# Changing an antibody against a bacterial sulfur carrier

The surface this antibody covers is a patch of mostly hydrophobic strand residues, together with the neighbouring loops, a small piece of helix and the C-terminal tail. It belongs to the molybdopterin synthase sulfur carrier subunit from Gammaproteobacteria, and the binder is an Fv, a pair of heavy-chain and light-chain variable domains. Every structure and outcome here comes from computation, with nothing measured in an assay.

Target sequence: MKVKVVYLARLSEDIKKSEEYVDIKDGTKISGLYDFLGLGAYGYDIFAAQNAVHASFDSIIRDNDEIAFFPTITGG

Starting antibody: VH: EVQLVQSGAEVKKPGSSVKVSCKASGYDFDVIFIHWVRQAPGQGLEWIGEIFTVWDKANYNQKFKDRATLTVDKSTSTAYMELSSLRSEDTAVYYCARTDGENTRGLALGIWGQGTLVTVSS VL: DIQMTQSPSSVSASVGDRVTITCKASQGIGNNLAWYQQKPGKSPKLLIYATGHLASGVPSRFSDSGSGTDFTLTISSLQPEDFATYFCQQYGSGTWTFGGGTKVEIK

Here is the predicted structure of the unmutated complex.
């Protein structure tokens, strides 16, 4: 299935892209997409939006979903 | 530290509207979800909805979708909750809230505004 | 919507007591559950998220367990500052919902 991935804030800068399309296996969770993209390598907490809804990493991704990944915004 | 500072208490008449503000301070505040939760006196907590600030997109609890409007002003880092057609049962403390940096992969709300009391009386 | 049934609605306890609060989800939510403490006139304070993850500054006497539909918050030895109302909250599906609350009172 085809999924649009959007990278926001610092994550976009660190990964050096703002978005991409990814082909993934049906039934993949956001945690699985996170792992597939290697997002754990950046060393900070990352959250997800699924079609502009704040989404748990246990959420099942559907065909043509838009998944945005973004870091927490902490002042210190 | 990241903080959420809300506007002051309001007294409203039935049938009117209220708009509560929630100002965020901190670095990279334009890429967050702001959640809104209310609590009637002596009652539990009720989720009103959320707004994804970067896309200015709100999602509502169905109970409120016809009366609540969530917006954001990115230039001032301020989120707004407007509730229309007020009734006495809308008397409550209204909170804005968000995740914090210690909630890895969780959506739990670690940062809360101080609350805004809205009293609806004739 | 996923309904959260919290019990008991109140408990009378003494300092040093073990207190157990339960939360039942109407559908499976995995470990997408949080616990909050609230004192009168104050904002809710996050205690635990994603089962077993204590928020910063939360004492180790607070713990939780469960997954799926049945969840438990335990205070192992109640302290004077723990007299408050506790809420569970699910974030496993679209509309976020809270339990009705459990008031922990001085016996």
């Amino acid at each position: 299935m085809k999924v649009k991935v959007v990278y926001l804030a610092r994550l976009s800068e660190d990964i050096k892209k703002s978005e991409e399309y990814v082909d993934i296996k049906d039934g993949t969770k956001i945690s699985g997409l996170y792992d597939f993209l290697g997002l754990g390598a950046y060393g900070y907490d990352i959250f997800a939006a699924q079609n502009a809804v704040h989404a748990s990493f246990d959420s099942i991704i559907r065909d043509n979903d838009e998944i945005a990944f973004f870091p927490t915004i902490t002042g210190g | 530290e990241v903080q959420l500072v809300q506007s002051g208490a309001e007294v409203k008449k039935p049938g009117s509207s209220v708009k509560v503000s929630c100002k965020a301070s901190g670095y990279d505040f334009d890429v967050i979800f702001i959640h809104w939760v209310r609590q009637a006196p002596g009652q539990g907590l009720e989720w009103i909805g959320e707004i994804f600030t970067v896309w200015d997109k709100a999602n509502y609890n169905q109970k409120f979708k016809d009366r609540a409007t969530l917006t954001v002003d990115k230039s001032t880092s301020t989120a707004y909750m407007e509730l229309s057609s007020l009734r006495s049962e809308d008397t409550a403390v209204y909170y804005c809230a968000r995740t914090d940096g210690e909630n890895t992969r969780g959506l739990a709300l670690g940062i809360w505004g101080q609350g805004t009391l809205v009293t609806v009386s004739s | 919507d996923i309904q959260m049934t919290q019990s008991p609605s109140s408990v009378s306890a003494s300092v040093g007591d073990r207190v157990t609060i339960t939360c039942k989800a109407s559908q499976g939510i995995g470990n997408n559950l949080a616990w909050y403490q609230q004192k009168p006139g104050k904002s809710p304070k996050l205690l635990i998220y994603a089962t077993g993850h204590l928020a910063s500054g939360v004492p180790s006497r607070f713990s939780d367990s469960g997954s799926g539909t049945d969840f438990t918050l335990t205070i192992s030895s109640l302290q004077p500052e723990d007299f408050a109302t506790y809420f569970c909250q699910q974030y496993g599906s679209g509309t976020w919902t809270f339990g009705g609350g459990t008031k922990v009172e001085i016996k």

Residues are numbered sequentially along each chain, without a standard antibody scheme. Each variant is built on and compared with the current lead, meaning the best design so far.

1. Consider leucine in place of heavy-chain Val31. Does it raise, lower or preserve predicted binding? It lowers it. Valine rests against target Leu8 and Phe70 on the strands, whereas leucine meets target Ala9 and Ile73 in the loops. Heavy-chain Trp55 also loses touch with target Val6. Both side chains are hydrophobic, so shape is the likely problem, with the compact valine fitting this spot better. Valine stays.

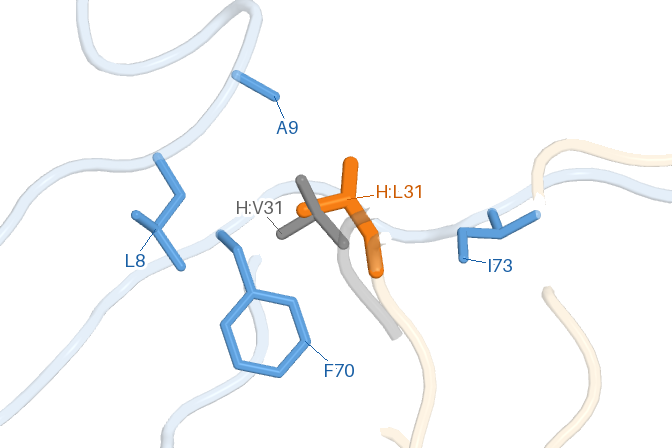
Leucine in place of heavy-chain Val31, with the old side chain in gray, the new one in orange, and target Leu8, Ala9, Phe70 and Ile73 in blue. Each close-up shows one of several predicted models, with close polar atoms joined by dashes; a bond that most other predictions lack is treated as absent in the text.

2. Do asparagine in place of heavy-chain Phe33, phenylalanine in place of heavy-chain Arg98 and histidine in place of heavy-chain Gly101 leave affinity intact? No, predicted affinity drops sharply. In the current lead, Phe33 lies against target Ala49, Ala52, Val53, His54 and Phe70, while the other two residues only graze the target. The variant cannot be placed reliably and is set aside. Trading a well-surrounded ring for a small polar amide is a plausible cause, though the three changes are not separated here.

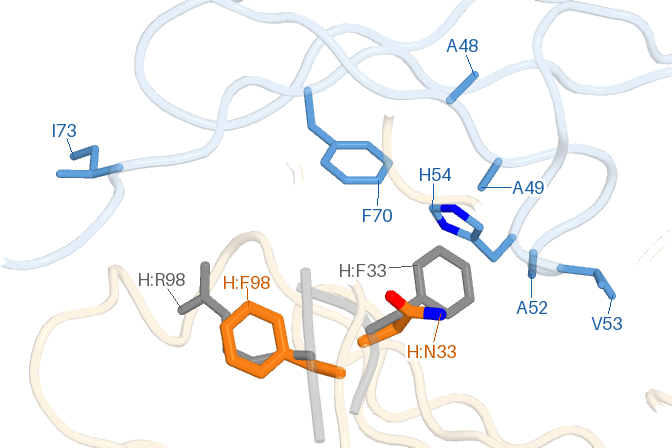
Asparagine and phenylalanine in place of heavy-chain Phe33 and Arg98, near target Ala49, His54, Phe70 and Ile73.

3. Would one anticipate weaker binding from a heavy chain with phenylalanine in place of Tyr27, tryptophan in place of Phe33 and methionine in place of Arg105? Yes, much weaker binding is predicted. Tyr27 only brushes the target's tail, but Arg105 hydrogen-bonds to target Tyr34 and leans on target Phe57. Methionine cannot donate that bond, and tryptophan may be too bulky for the space Phe33 fills. With no dependable model of this complex, the blame stays unassigned, and none of the changes is kept.

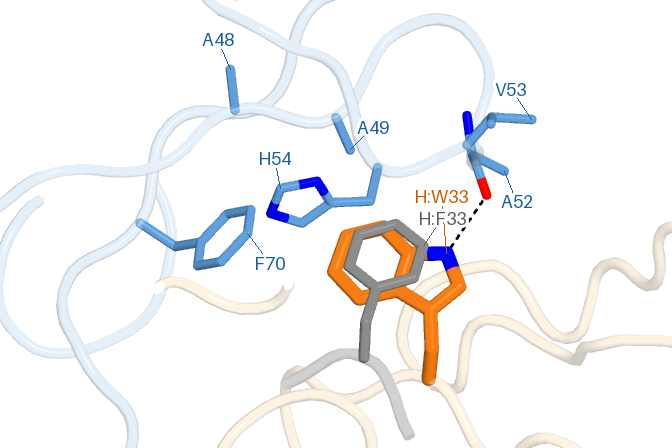
Tryptophan in place of heavy-chain Phe33, among target Ala49, Ala52, Val53, His54 and Phe70.

4. How does leucine in place of heavy-chain Phe33, on its own, look for binding? Very poor: predicted binding deteriorates badly. No convincing bound arrangement emerges, and this time a single change is responsible. Leucine is hydrophobic too, which suggests that the surface between target Ala49, His54 and Phe70 also needs the size and flat shape of the phenyl ring. Phenylalanine stays.

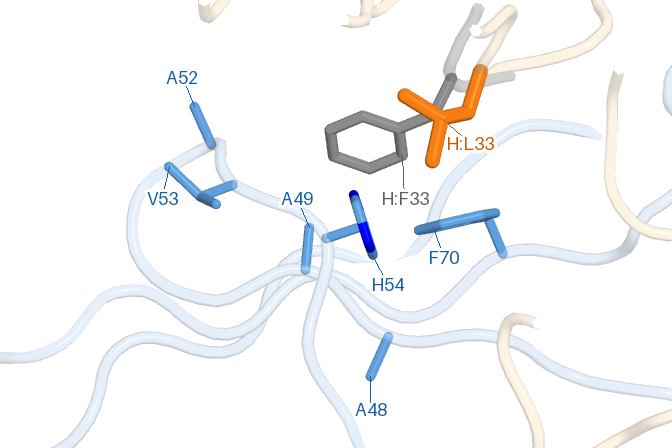
Leucine in place of heavy-chain Phe33, beside target Ala49, Ala52, Val53, His54 and Phe70.

5. True or false: serine in place of heavy-chain Leu107 would boost affinity. False; predicted affinity goes far down. Leucine lies along target His54, Ala55 and Ser56, and with serine the antibody's position on the target becomes uncertain. A small hydroxyl side chain probably cannot cover this loop as leucine does, so the starting design remains the current lead.

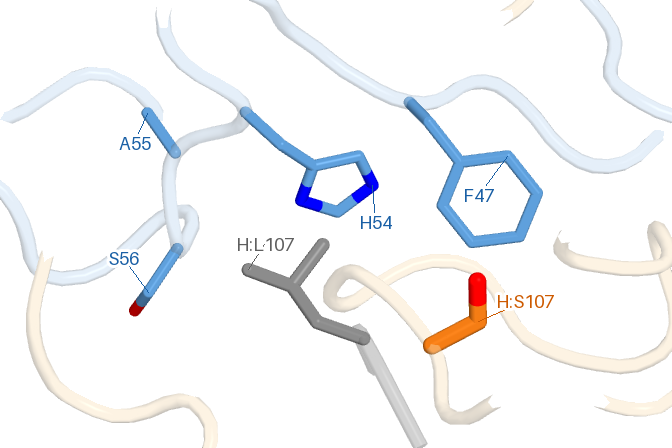
Serine in place of heavy-chain Leu107, with target Phe47, His54, Ala55 and Ser56.

6. Consider leucine in place of light-chain Gly92. Does predicted binding rise, fall or hold? It rises. Neither residue makes a consistent contact with the target. Elsewhere, heavy-chain Ile32, Phe52 and Trp55 lose their contacts with target Ile73, Ala52 and Val6, respectively. The contacts do not explain the gain, but this variant becomes the current lead.

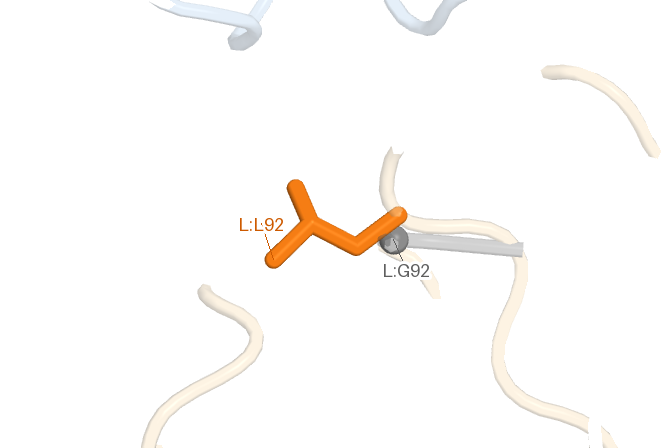
Leucine in place of light-chain Gly92, with no target residue near enough to draw.

7. Does arginine in place of heavy-chain Phe33 leave affinity intact? No, computed affinity falls steeply. The modelled complex is too uncertain to say where the arginine goes. A flexible, charged side chain is presumably a poor match for the largely nonpolar surface around target Ala49, Val53 and Phe70, since burying a charge is costly. The change is dropped.

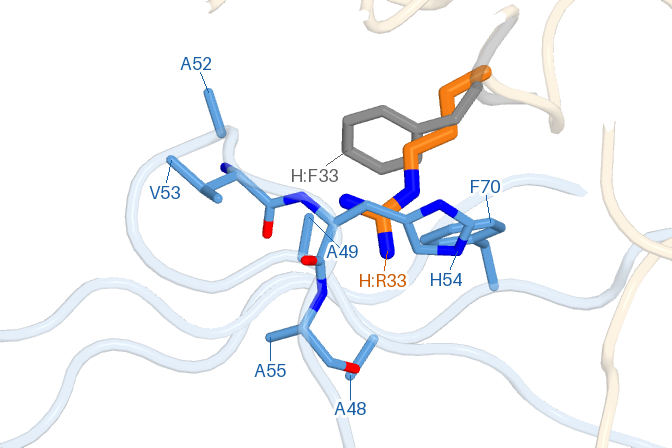
Arginine in place of heavy-chain Phe33, overlaid on the earlier design's pose, with target Ala49, Val53, His54 and Phe70.

8. Would one anticipate that methionine in place of light-chain Gly94 binds less well than the current lead? Yes, weaker binding is predicted. Glycine only skims target Val53, while methionine settles against it. An added hydrophobic contact would normally be welcome, so the contacts leave this result unexplained. The light-chain loop may depend on glycine's backbone freedom, and Gly94 is retained.

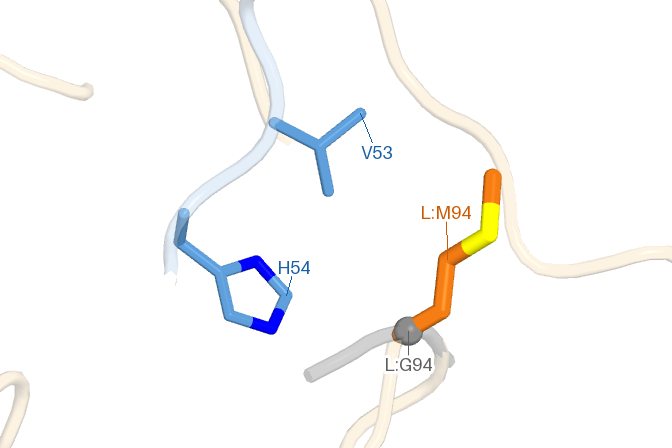
Methionine in place of light-chain Gly94, next to target Val53 and His54.

9. How does phenylalanine in place of light-chain Trp96 look for binding? Unremarkable, with predicted binding about unchanged. Tryptophan makes glancing contact with target His54, and the smaller ring has no lasting contact at all. Heavy-chain Asn59 also trades its hydrogen bond to the backbone of target Ala52 for contact with target Val53. These shifts seem either minor or offsetting, and the current lead keeps its tryptophan.

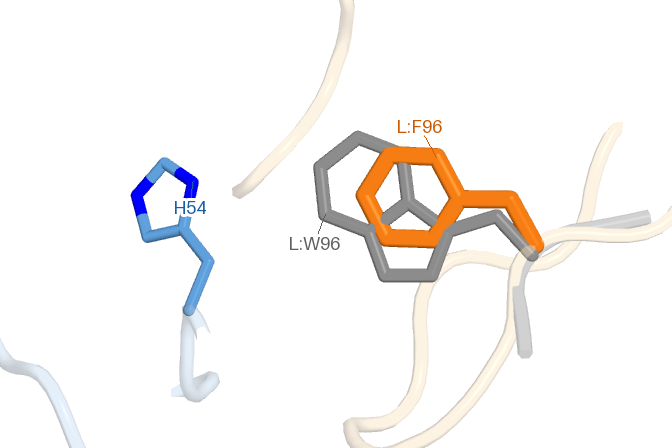
Phenylalanine in place of light-chain Trp96, near target His54.

10. True or false: a heavy chain with serine in place of Glu50, methionine in place of Asn103 and tyrosine in place of Thr104 would boost affinity. False; predicted affinity goes down. The short serine loses glutamate's hydrogen bond to the backbone of target His54. Position 103 shifts from target Phe47 to Asp45, and tyrosine merely brushes target Phe57, where threonine sits against target Asp45 and Ile46. Heavy-chain Asn59 makes the same trade as in the previous variant. The losses at positions 50 and 104 are both plausible causes, and all three changes are discarded.

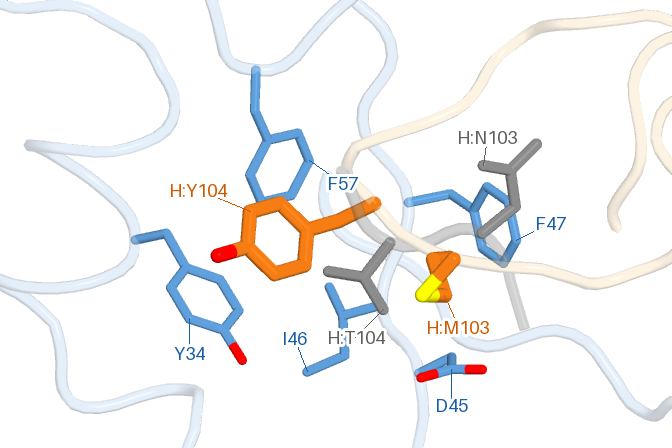
Methionine and tyrosine in place of heavy-chain Asn103 and Thr104, with target Asp45, Ile46, Phe47 and Phe57.

11. Consider glycine in place of heavy-chain Arg105. Does it raise, lower or preserve predicted binding? It raises it greatly. In the current lead, arginine no longer bonds to target Tyr34 and only grazes target Ser31 and Phe57. Glycine forms a backbone-to-backbone hydrogen bond with target Ile46, and neighbouring heavy-chain Thr104 gains a backbone hydrogen bond to target Asp45. Heavy-chain Ile32 picks up target Thr72, while heavy-chain Thr99 lets go of target Phe47. Shedding a long, underused side chain probably lets the loop bring its own backbone up to the target. This variant becomes the current lead.

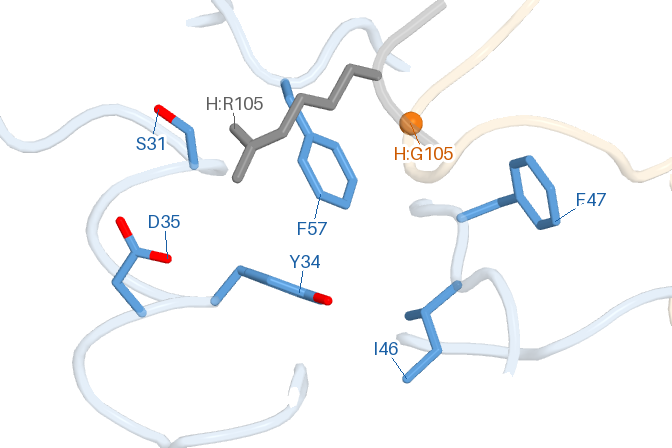
Glycine in place of heavy-chain Arg105, with target Ser31, Tyr34, Ile46, Phe47 and Phe57.

12. Does a heavy chain with lysine in place of Glu102, glycine in place of Asn103 and serine in place of Gly106 leave affinity where it is? No, predicted affinity actually increases. Glutamate sits loosely by target Asp45 and Phe47, whereas lysine lies against target Thr74 and hydrogen-bonds to the backbone of target Gly76. Heavy-chain Asp100 gains a backbone-to-backbone bond with target Gly75, although heavy-chain Val2 loses target Thr74. Position 103 keeps its backbone bond to target Asp45, and position 106 remains marginal. A positive charge plausibly suits the acidic Asp45 and the target's C terminus better than a negative one, but lysine is not tested alone. All three changes join the current lead.

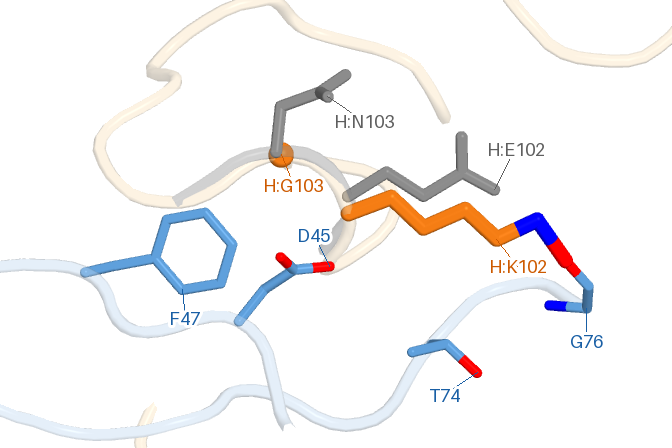
Lysine and glycine in place of heavy-chain Glu102 and Asn103, with target Asp45, Phe47, Thr74 and Gly76.

13. Would one anticipate weaker binding from a heavy chain with phenylalanine in place of Trp55, glutamate in place of Lys102 and arginine in place of Gly103? Yes, binding is expected to weaken. Tryptophan covers target Leu8, Ala52 and Ala68, while the smaller ring only skims that area. Glutamate gives up lysine's hold on the target's tail, and position 103 loses its backbone bond to target Asp45. Heavy-chain Val54 gains target Leu8, but heavy-chain Val2, Tyr27 and Val31 all shed contacts. With losses at every changed position, no single cause stands out, and the current lead holds.

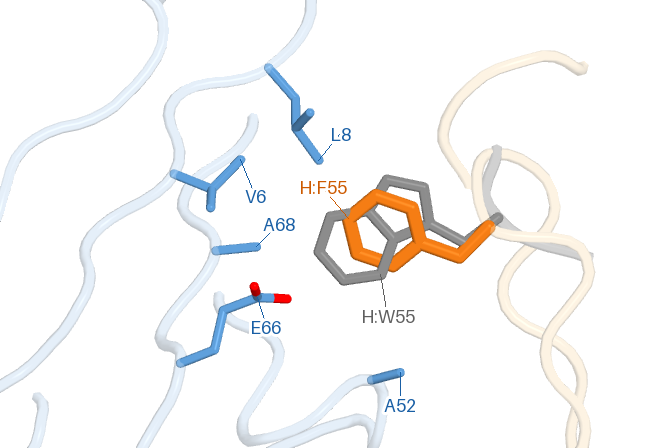
Phenylalanine in place of heavy-chain Trp55, with target Val6, Leu8, Ala52, Glu66 and Ala68.

14. How does phenylalanine in place of heavy-chain Asn59 look for binding? Neutral, with computed binding much the same. The hydrogen bond to the backbone of target Ala52 gives way to ring contact with target Val53. Heavy-chain Phe52 and Trp55 gain contacts with target Ala52 and Glu66, respectively, while heavy-chain Val31 loses target Ala9. The new packing may balance the lost bond. Asparagine stays.

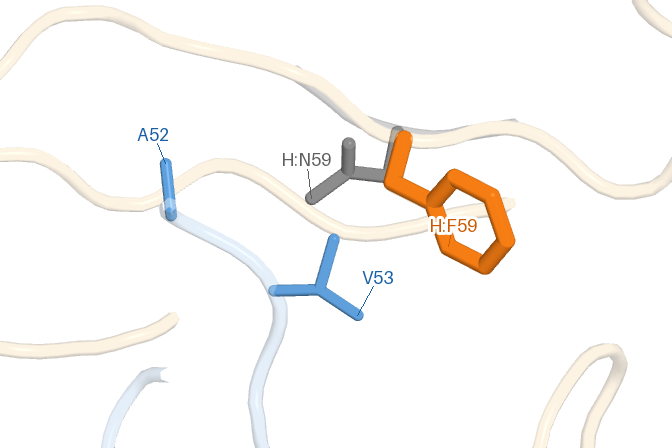
Phenylalanine in place of heavy-chain Asn59, beside target Ala52 and Val53.

15. True or false: a heavy chain with histidine in place of Phe33, phenylalanine in place of Lys102 and valine in place of Gly103 would boost affinity. False; predicted affinity plunges. No trustworthy complex emerges, so any explanation rests on the old contacts. Histidine offers a smaller, more polar ring to the patch around target Phe70, phenylalanine lacks lysine's hydrogen-bonding amine, and valine may restrict the loop near target Asp45. Earlier variants make position 33 a strong suspect without clearing the others. None of these changes is kept.

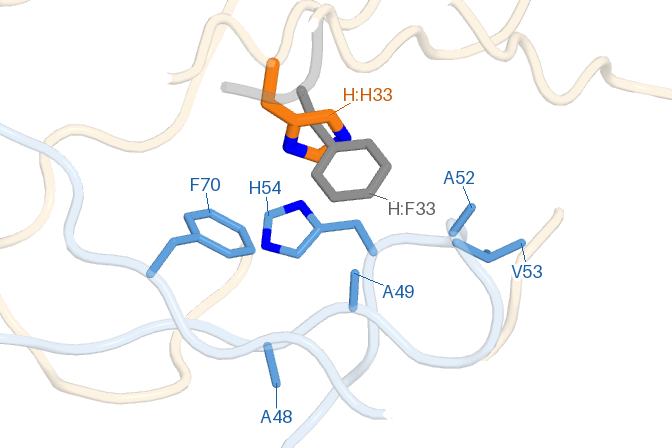
Histidine in place of heavy-chain Phe33, among target Ala49, Ala52, Val53, His54 and Phe70.

The best design overall is variant 12, which carries light-chain Leu92 and heavy-chain Lys102, Gly103, Gly105 and Ser106. It is predicted to bind far better than the starting antibody, and its interface is modelled with confidence.

Final antibody: VH: EVQLVQSGAEVKKPGSSVKVSCKASGYDFDVIFIHWVRQAPGQGLEWIGEIFTVWDKANYNQKFKDRATLTVDKSTSTAYMELSSLRSEDTAVYYCARTDGKGTGSLALGIWGQGTLVTVSS VL: DIQMTQSPSSVSASVGDRVTITCKASQGIGNNLAWYQQKPGKSPKLLIYATGHLASGVPSRFSDSGSGTDFTLTISSLQPEDFATYFCQQYLSGTWTFGGGTKVEIK

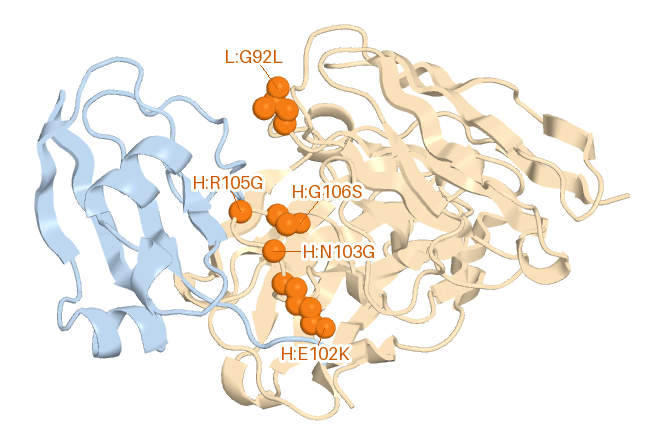
The whole final complex, with the target in pale blue, the antibody in pale orange and the side chains that differ from the start as orange spheres.

Against this target, the predictions favor closely fitted hydrophobic side chains over the strands and the adjoining loop. Heavy-chain Phe33 and Leu107 have the strongest support, and valine is preferred to leucine at heavy-chain position 31. Heavy-chain Phe52 and Trp55 extend this cover, while heavy-chain His35 and Glu50 hydrogen-bond to target His54, though none of these four is tested alone.

Along target Asp45 and Ile46, the predictions favor a heavy-chain loop that can bond through its backbone, with Gly105 the clearest gain and Gly103 and Thr104 bonding alongside it. Heavy-chain Lys102 reaches the target's tail as part of a favorable group of changes, and light-chain Leu92 helps for reasons the contacts do not reveal. Heavy-chain position 59 and light-chain position 96 each tolerate phenylalanine. The predictions argue against replacing heavy-chain Phe33, putting a small polar residue at heavy-chain position 107, or adding methionine's bulk at light-chain Gly94.